The binder, a nanobody, covers a patch of the target built mostly from helices. Part of the patch is greasy, part is charged, and a few loop residues sit along its edge. The target is the flagellar biosynthesis repressor FlbT from Acetobacteraceae, a protein that holds back flagellin production. Every structure and every effect on binding described here is computed: a plausible guess from a prediction model, with nothing measured in a laboratory.

Target sequence: MAGLGIRLDANDRMIINGAGIHFLTSAQIRLTNQARFLFGRQLLPPEQANTPARRIYYALQTAYVGTSEERTSALSEARYYIEIFSKETTSETARELLSSALASAEQEDLYTALKLARRIIRHEDAVLGAAKKDLGV

Starting binder sequence: QVKLEESGGGLVQAGRSLRLSCAASEHLFNLPLMGWFRQAPGKERESVAVIDAGESSISYADSVKGRFTISRDNAKKTLYLQMNSLKPEDTAVYYCAAYNVIKGSKFSWGQGTQVTVSS

Here is the predicted structure of the unmutated complex.
């Protein structure tokens, strides 16, 4: 993938090949060759990996943009969390999404796996939101 | 096994205080919503206090606001309910609960601890 321009706002963060970058001011950058990266709202901070679906996302994120040394362990963590979620859920739709996310990750299509995990996060947040409304939180 | 274990219940005079503790397995303590519920004889189980994992949102039943405080100790994986100014109406079995978002709408429950408030 040649010549990708990215605009970053002040205080945005990016991870590229395991390197964390914090933009103190706005910037325009151009990636001149292929890289695995995530930036801005695509990044889940580690302290926010505090729900079952977010743990899956964070493991897949680490596999995608982490160092090559981290990748095998991160994929093993993602498989572990996906298997727990799939075994416990009563939702066939969630099970299908999780199966697809794992299959994509194992085929090294980690960006697709991340998009599928975000759909699971949205479902999880909807369920939590309804529960919080019923409980007054 | 995976458990929530309540302790700290007992018989207490009205106006006094108790602190309930709920020891949770790591799996349950890491769920996003936890809380305390109670069930008095002949009544349905009702929520008392609920806290989310971010601790930015806490809900109390109107009947306990200002008297009860929910809190978490992350190092001990323990959920607390500080119950002050107890009234006979607070007499119930108190349950620790964790909301199992994976299953869609089910709480995991402890076995409960009896709190009895005498006049």
């Amino acid at each position: 993938m040649a010549g990708l321009g990215i605009r970053l706002d002040a205080n945005d963060r990016m991870i590229i090949n395991g390197a964390g970058i914090h933009f103190l001011t706005s910037a325009q950058i151009r990636l001149t060759n292929q890289a695995r990266f995530l930036f801005g709202r695509q990044l889940l901070p580690p302290e926010q990996a505090n729900t079952p679906a977010r743990r899956i996302y964070y493991a897949l994120q680490t596999a995608y943009v982490g160092t090559s040394e981290e990748r095998t362990s991160a994929l093993s963590e993602a498989r572990y969390y996906i298997e727990i979620f799939s075994k416990e859920t009563t939702s066939e739709t969630a099970r299908e999404l999780l199966s697809s996310a794992l299959a994509s990750a194992e085929q090294e299509d980690l960006y697709t796996a991340l998009k599928l995990a975000r759909r699971i996060i949205r479902h999880e947040d909807a369920v939590l939101g309804a529960a919080k409304k019923d409980l007054g939180v | 096994q995976v458990k929530l274990e309540e302790s700290g219940g007992g018989l207490v005079q009205a106006g006094r205080s108790l602190r309930l503790s709920c020891a949770a397995s790591e799996h349950l303590f890491n769920l996003p919503l936890m809380g305390w519920f109670r069930q008095a004889p002949g009544k349905e189980r009702e929520s008392v206090a609920v806290i989310d994992a971010g601790e930015s949102s806490i809900s109390y039943a109107d009947s306990v606001k200002g008297r009860f405080t929910i809190s978490r100790d992350n190092a001990k994986k323990t959920l607390y309910l500080q119950m002050n100014s107890l009234k006979p109406e607070d007499t119930a079995v108190y349950y620790c609960a964790a909301y199992n978002v994976i299953k869609g709408s089910k709480f995991s429950w402890g076995q409960g601890t009896q709190v009895t408030v005498s006049s």

Residues are numbered sequentially along each chain, so the binder's numbers do not follow an antibody scheme. On the target, Val127, Leu128, Ala131 and Leu135 form a greasy stretch of helix, with the charged residues Glu124, Lys132 and Asp134 around it. Nearby lie the target's Pro52, Phe85 and Glu88, and the loop residues Asn50, Thr51, Thr89 and Thr90. The binder reaches this surface with three loops. In the starting design, Tyr99 and Val101 of the third loop cover the greasy helix, Ile102 sits by target Phe85 and Thr89, and Asp52 of the second loop forms a salt bridge with target Lys132. Each variant below is compared with the current lead, meaning the best design so far.

Problem: The first variant carries I102L in the third loop. The side chain keeps its size and greasiness, but its branch moves. Does that matter?

Solution: Hardly; the modelled interaction stays about as strong, and the starting design remains the current lead. Ile102 touches target Pro52, Phe85, Glu88 and Thr89, and its backbone hydrogen-bonds to Thr89. Leu102 keeps Phe85, Thr89 and that hydrogen bond, loses Pro52 and Glu88, and gains a backbone bond to target Thr90. Binder Lys103 also picks up a salt bridge with target Glu88. These gains may offset the losses.

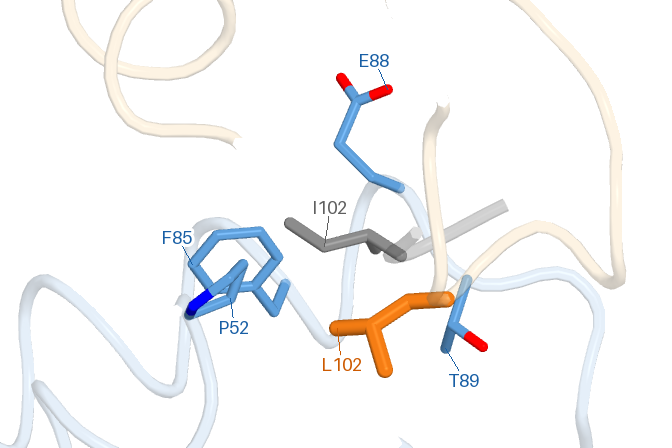
Binder substitution I102L, old side chain gray and new one orange, beside target residues Pro52, Phe85, Glu88 and Thr89 in blue. These views use one predicted model apiece and draw its polar contacts as dashes; only those that persist from model to model count as bonds in the text.

Problem: Next come two substitutions in the third loop, Y99E + F107W. One swaps an aromatic ring for a negative charge, the other swaps one ring for a larger one. What happens to the pair?

Solution: The modelled interaction becomes far weaker, and the current lead is unchanged. In that lead, Tyr99 lies against target Val127, Leu128 and Ala131, and Phe107 against target Leu135. The variant gives no trustworthy arrangement, so its new contacts cannot be read. A charge facing three greasy residues is a likely culprit, but the pair alone cannot show which substitution does the harm.

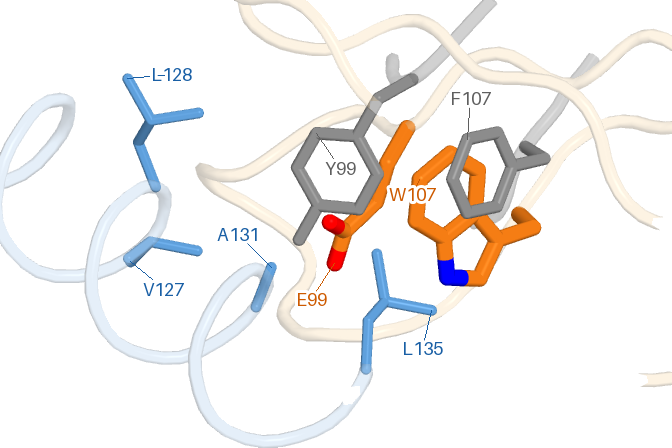
Binder substitutions Y99E + F107W near target residues Val127, Leu128, Ala131 and Leu135.

Problem: Back at position 102, I102V trims the greasy side chain by one carbon. Is the shorter version good enough?

Solution: It is, at least here: the predicted strength is about level, and the starting design stays in place. Val102 keeps every contact listed for Ile102, namely target Pro52, Phe85, Glu88 and Thr89, along with the backbone hydrogen bond to Thr89. The lost carbon seems to cost little in this setting.

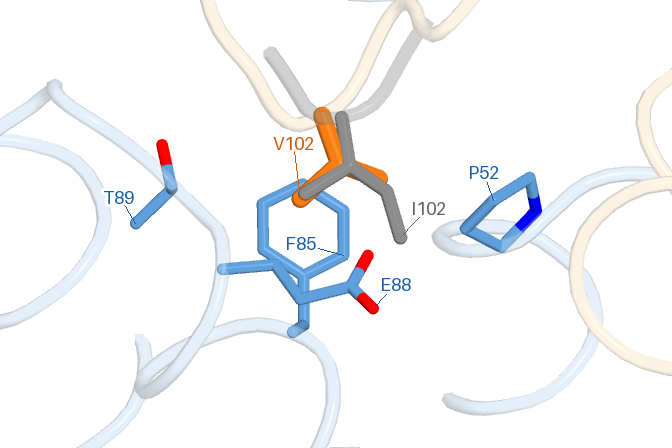
Binder substitution I102V near target residues Pro52, Phe85, Glu88 and Thr89.

Problem: The following variant joins L33W in the first loop to I102L in the third. Can position 33 hold a much larger, aromatic side chain?

Solution: The pair is predicted to bind far more weakly, so the lead does not move. Leu33 rests on target Leu128 and Lys132, and the model finds no reliable placement for the variant. Since I102L on its own leaves the prediction about level, suspicion falls on the bulk of Trp33, though L33W is not tested alone.

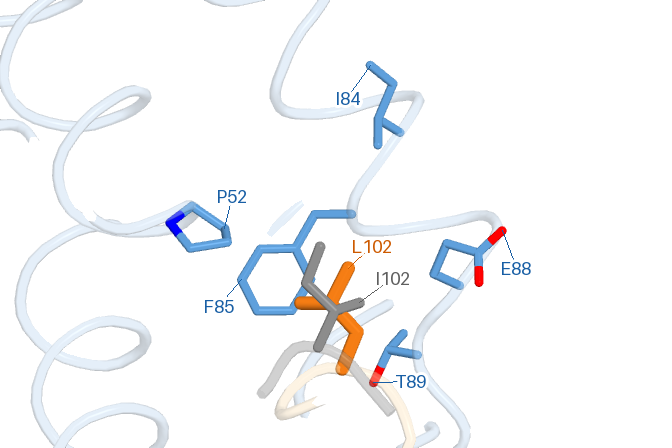
Binder substitution I102L, from the variant L33W + I102L, near target residues Pro52, Ile84, Phe85, Glu88 and Thr89.

Problem: Now Y99E appears by itself, with Phe107 left alone. Does the glutamate do harm without its earlier partner?

Solution: Yes, and on a large scale: the modelled interaction is again far weaker, and the starting design is kept. Tyr99 covers target Val127, Leu128 and Ala131, none of which offers a charged partner to a glutamate. The model again settles on no confident arrangement. This substitution is enough by itself to spoil the prediction, while the effect of F107W remains unknown.

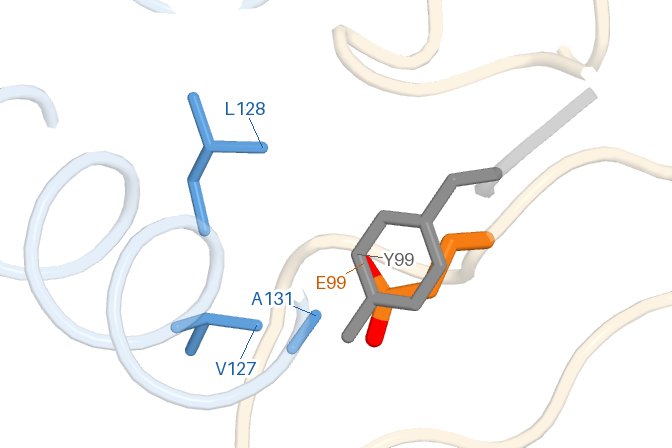
Binder substitution Y99E near target residues Val127, Leu128 and Ala131.

Problem: F107P replaces a large ring near the end of the third loop with a small, rigid proline. Does the loop gain or lose by it?

Solution: It gains a great deal. The modelled interaction gets far stronger, and the F107P design becomes the current lead. Phe107 and Pro107 both touch target Leu135, so that contact does not explain the change. The whole pose shifts, however. Binder Leu33 trades target Leu128 for Ala131 and Leu135, and binder Phe29 now meets target Arg55, while binder Asn30 gives up its contact and backbone hydrogen bond there. Proline's stiffness may favor a better loop shape, but that is an inference.

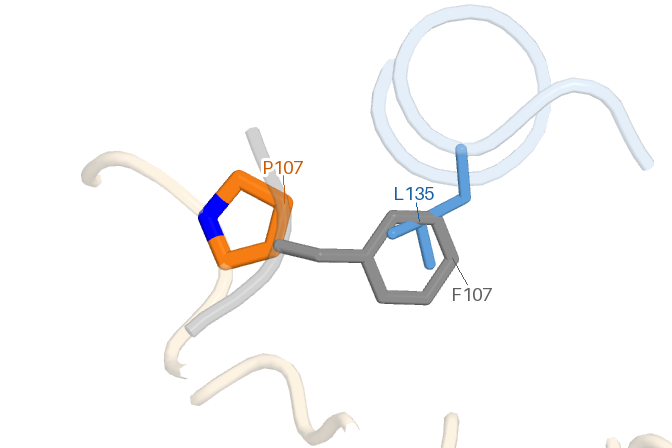
Binder substitution F107P near target residue Leu135, with the old binder laid onto the new pose.

Problem: On this new lead, V101M puts a longer, flexible greasy side chain in the middle of the third loop. Does extra reach help?

Solution: No; the predicted interaction turns far weaker, and the F107P design stays in front. Val101 touches target Pro52, Glu124 and Leu128, and the methionine variant has no dependable pose to compare. A compact side chain probably suits this spot better than a long one.

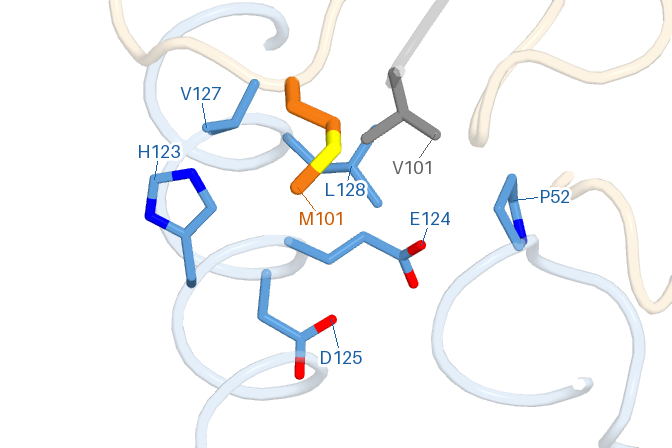
Binder substitution V101M, laid onto the earlier design's pose, near target residues Pro52, His123, Glu124, Asp125, Val127 and Leu128.

Problem: Two glycines change together in G54L + G104P, one in the second loop and one in the third. Can both positions give up glycine?

Solution: Not in this combination, which the model rates as far weaker; the lead is retained. Gly54 makes a backbone hydrogen bond to target Arg54, and Gly104 only brushes target Val127. With no confident arrangement for the variant, the contacts cannot assign the damage. Added bulk at 54 and added stiffness at 104 are both possible causes.

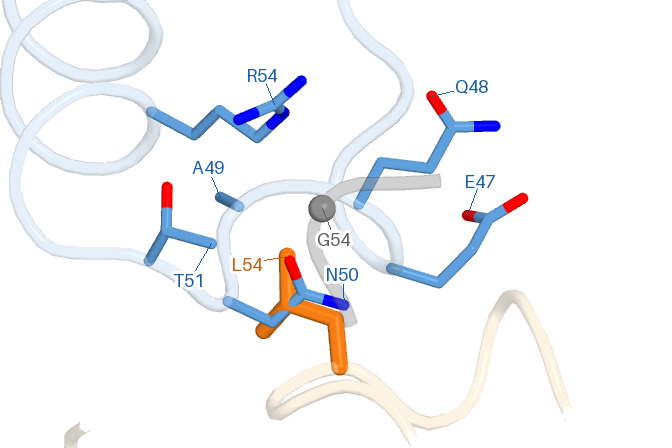
Binder substitution G54L, from the variant G54L + G104P, laid onto the earlier design's pose near target residues Glu47, Gln48, Ala49, Asn50, Thr51 and Arg54.

Problem: D52A removes the negative charge from the second loop and leaves a small methyl group. How much rests on that charge?

Solution: A lot, it seems: the modelled interaction becomes far weaker, and the substitution is not carried forward. Asp52 both touches target Lys132 and forms a salt bridge with it. Alanine cannot pair with a positive charge, which probably explains much of the loss, although the variant's own pose is too uncertain to inspect.

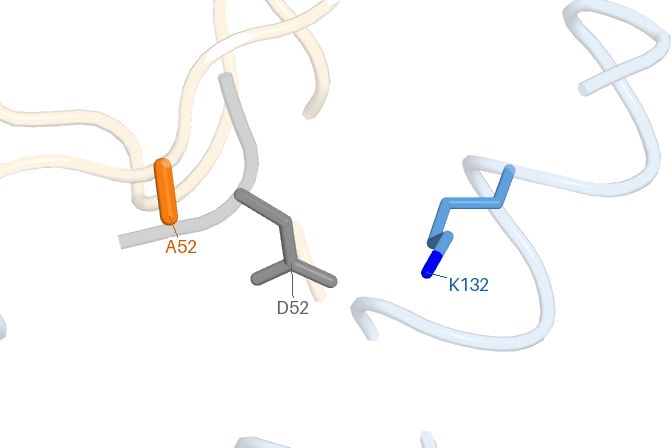
Binder substitution D52A, laid onto the earlier design's pose, near target residue Lys132.

Problem: V101L revisits the middle of the third loop with a side chain only one carbon larger than valine. Is so small a step tolerated?

Solution: It is not. The prediction is far weaker, as it was for methionine, and Val101 stays. The valine's contacts are target Pro52, Glu124 and Leu128, and again no reliable pose replaces them. Since both larger greasy side chains do badly here, the space around position 101 is probably tight.

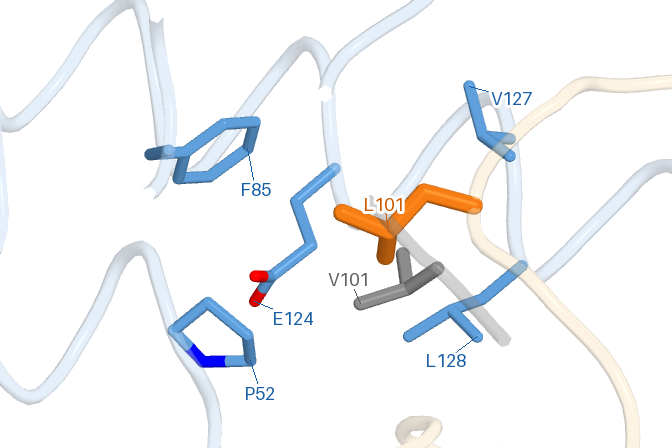
Binder substitution V101L, laid onto the earlier design's pose, near target residues Pro52, Phe85, Glu124, Val127 and Leu128.

Problem: I102V returns, this time on the lead that carries Pro107. Will it behave as it did in the starting design?

Solution: This time the modelled interaction gets far weaker, and Ile102 is kept. Val102 still touches target Phe85 and Thr89 but loses Pro52, Glu88 and the backbone hydrogen bond to Thr89. Binder Val101 gains target Val127, which evidently does not make up for it. In the starting design the same substitution kept all its contacts, so the value of isoleucine's extra carbon appears to depend on the pose around it.

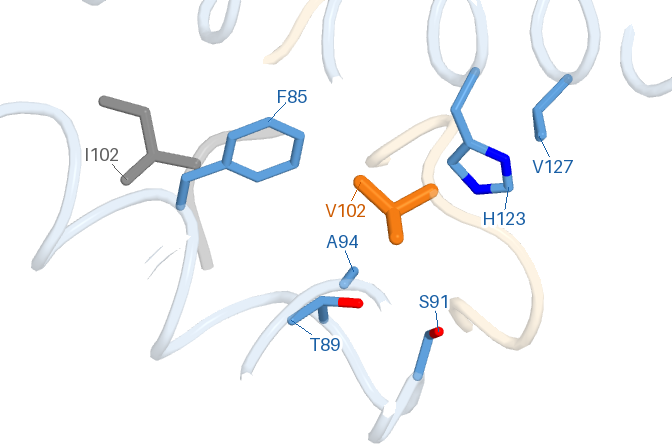
Binder substitution I102V near target residues Phe85, Thr89, Ser91, Ala94, His123 and Val127, with the old binder laid onto the new pose.

Problem: In the first loop, F29I exchanges an aromatic ring for a smaller, branched greasy side chain. Is the ring needed?

Solution: Apparently not: the modelled interaction gets stronger, and the F29I design becomes the current lead. Phe29 touches target Asn50, Pro52 and Arg55, while Ile29 touches Asn50, Thr51 and Arg55. One neighbor is swapped for another, so the contacts do not really explain the gain. A smaller side chain may simply fit better here.

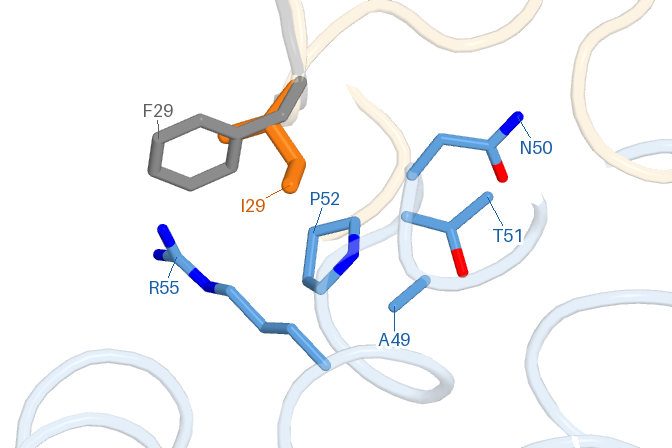
Binder substitution F29I near target residues Ala49, Asn50, Thr51, Pro52 and Arg55.

Problem: N30L + V101F makes the first loop greasier and puts a ring in the middle of the third. Does the added greasy surface pay off?

Solution: The opposite is predicted, a far weaker interaction, and the lead holds. Residue 30 has only slight contact with the target before and after. Phe101 keeps target Glu124 and gains Val127 but loses Pro52 and Leu128. The backbone hydrogen bonds from binder Ile102 to target Thr89 and from binder Lys103 to target Thr90 also vanish. The bulky ring may push the loop out of place, in line with the other enlargements at 101, but N30L is not separated from it.

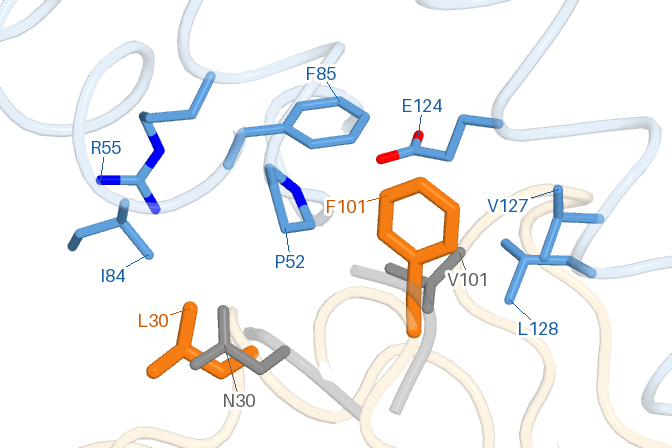
Binder substitutions N30L + V101F near target residues Pro52, Arg55, Ile84, Phe85, Glu124, Val127 and Leu128.

Problem: I29Y + D52S brings a ring back to position 29 and replaces the second loop's aspartate with a neutral, polar serine. Can serine stand in for the charge?

Solution: The pair comes out far weaker in the model, so neither substitution is kept. Ser52 only grazes target Lys132, and the salt bridge is gone. Binder Glu55 loses its own salt bridge with Lys132, and binder Gly54 loses its backbone hydrogen bond to target Arg54. Tyr29 keeps Arg55 but not Asn50 or Thr51. The lost charge is a likely cause, given what D52A does alone, yet the share due to Tyr29 is unknown.

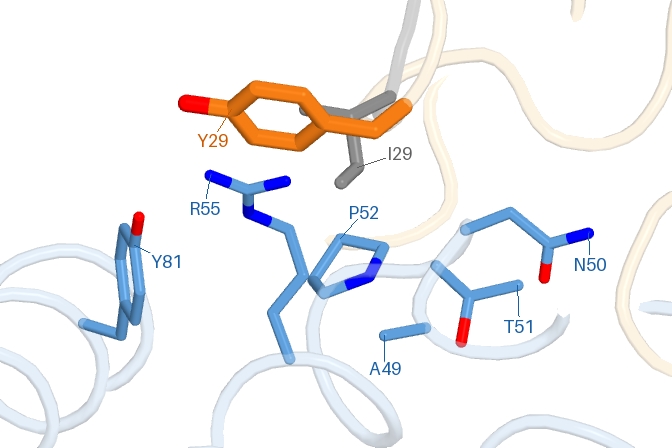
Binder substitution I29Y, from the variant I29Y + D52S, near target residues Ala49, Asn50, Thr51, Pro52, Arg55 and Tyr81.

Problem: E55D shortens a second-loop side chain by one carbon while keeping its negative charge. Is the length important?

Solution: Seemingly not, as the predicted strength barely changes and the current lead stays. Both Glu55 and Asp55 form a salt bridge with target Lys132. Keeping the charge is probably what makes the two interchangeable.

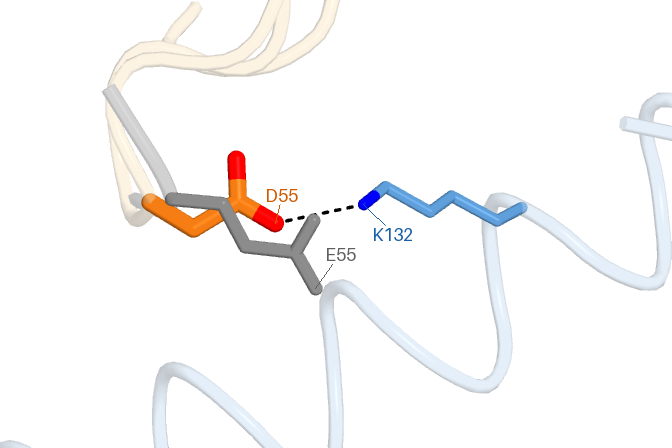
Binder substitution E55D near target residue Lys132.

Problem: G54A + Y99F adds a methyl group in the second loop and takes a hydroxyl group off the ring in the third. Do two such small changes register?

Solution: They do: together they make the modelled interaction stronger, and this design becomes the current lead. Phe99 keeps Tyr99's contacts with target Val127, Leu128 and Ala131. Ala54 gives up the backbone hydrogen bond to target Arg54 for light contact with Asn50, Thr51, Arg54, Asp125 and Leu128. A ring without a polar group may suit the greasy helix better, but the two effects are not separated.

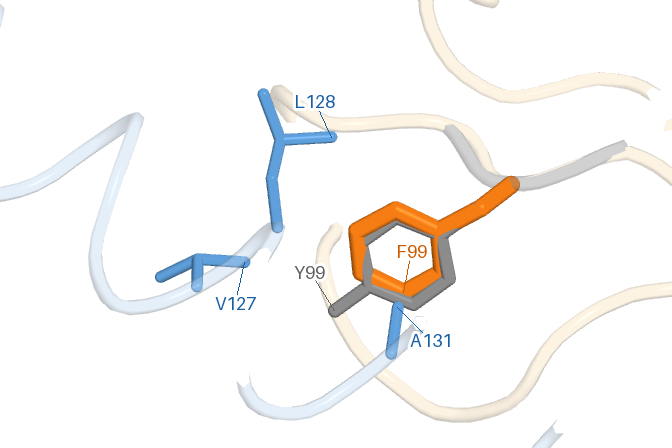
Binder substitution Y99F, from the variant G54A + Y99F, near target residues Val127, Leu128 and Ala131.

Problem: K106R, late in the third loop, exchanges one positive charge for another with a larger head. Is arginine as good as lysine?

Solution: About as good; the prediction is level, and Lys106 is retained. Lys106 forms a salt bridge with target Asp134, whereas Arg106 only skims it. Since losing that bridge changes so little, it probably contributes little to the predicted strength.

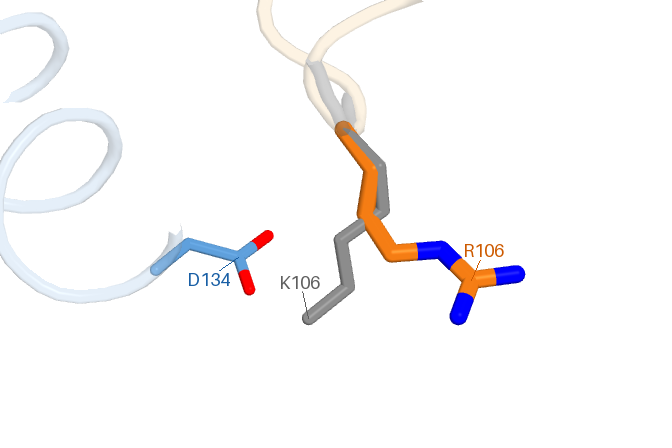
Binder substitution K106R near target residue Asp134.

Problem: F99W puts the largest aromatic side chain on the greasy helix. Does a bigger ring cover it better?

Solution: No, the modelled interaction gets weaker, and Phe99 stays. Trp99 keeps target Ala131 and gains Leu135 but leaves Val127 and Leu128. Binder Val101 picks up Val127, but other contacts go: binder Leu33 with target Leu135, Phe37 with Val137, and Pro107 with Asp134. The larger ring probably does not fit without disturbing its neighbors.

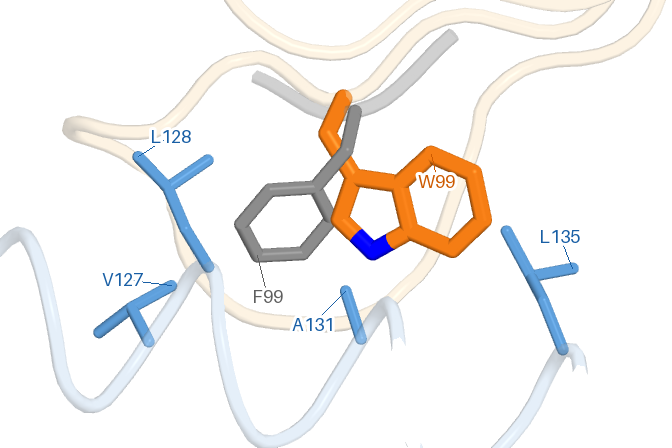
Binder substitution F99W near target residues Val127, Leu128, Ala131 and Leu135.

The best design overall is therefore the one with F29I, G54A, Y99F and F107P. Its modelled interaction is far stronger than that of the starting design, and its predicted interface is confident.

Final binder sequence: QVKLEESGGGLVQAGRSLRLSCAASEHLINLPLMGWFRQAPGKERESVAVIDAAESSISYADSVKGRFTISRDNAKKTLYLQMNSLKPEDTAVYYCAAFNVIKGSKPSWGQGTQVTVSS

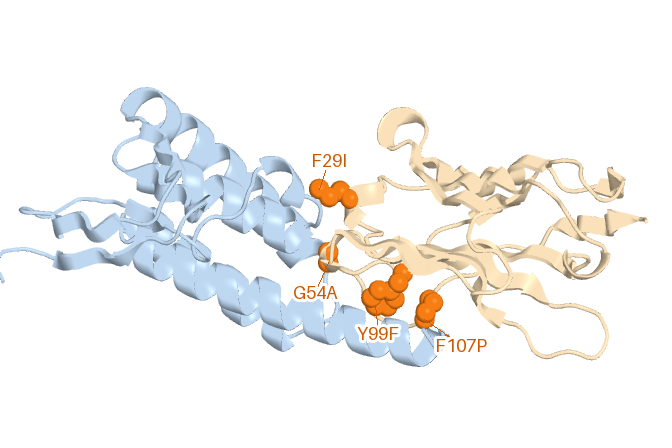
The whole final complex, target in pale blue and binder in pale orange, with the side chains that differ from the start shown as orange spheres.

What does this target want from a binder? The predictions favor a flat aromatic side chain at position 99, set against target Val127, Leu128 and Ala131. Phenylalanine is in the best design, though it arrived together with G54A; tryptophan is weaker, and glutamate is far weaker. Position 101 favors compact valine: leucine and methionine each fail alone, and phenylalanine fails alongside N30L. At 102, isoleucine is the safest choice beside target Phe85 and Thr89. Leucine and valine match it in the starting design, but valine falls far behind once Pro107 is present.

Proline at 107 brings a large predicted gain over phenylalanine, and isoleucine at 29 improves on phenylalanine. Near target Lys132, the predictions favor a negative charge at 52: alanine is far weaker, and serine also fails, though in company with I29Y. At 55, either acidic residue serves. At 106, lysine and arginine are equivalent.

The changes to avoid are a charge facing the greasy helix and extra bulk at 101. Bulk at 33 and 54 also looks risky, but there the evidence comes only from paired substitutions. The result at 102 adds a caution: a substitution that is harmless in one design may be costly in the next, so it is worth testing again whenever the pose shifts.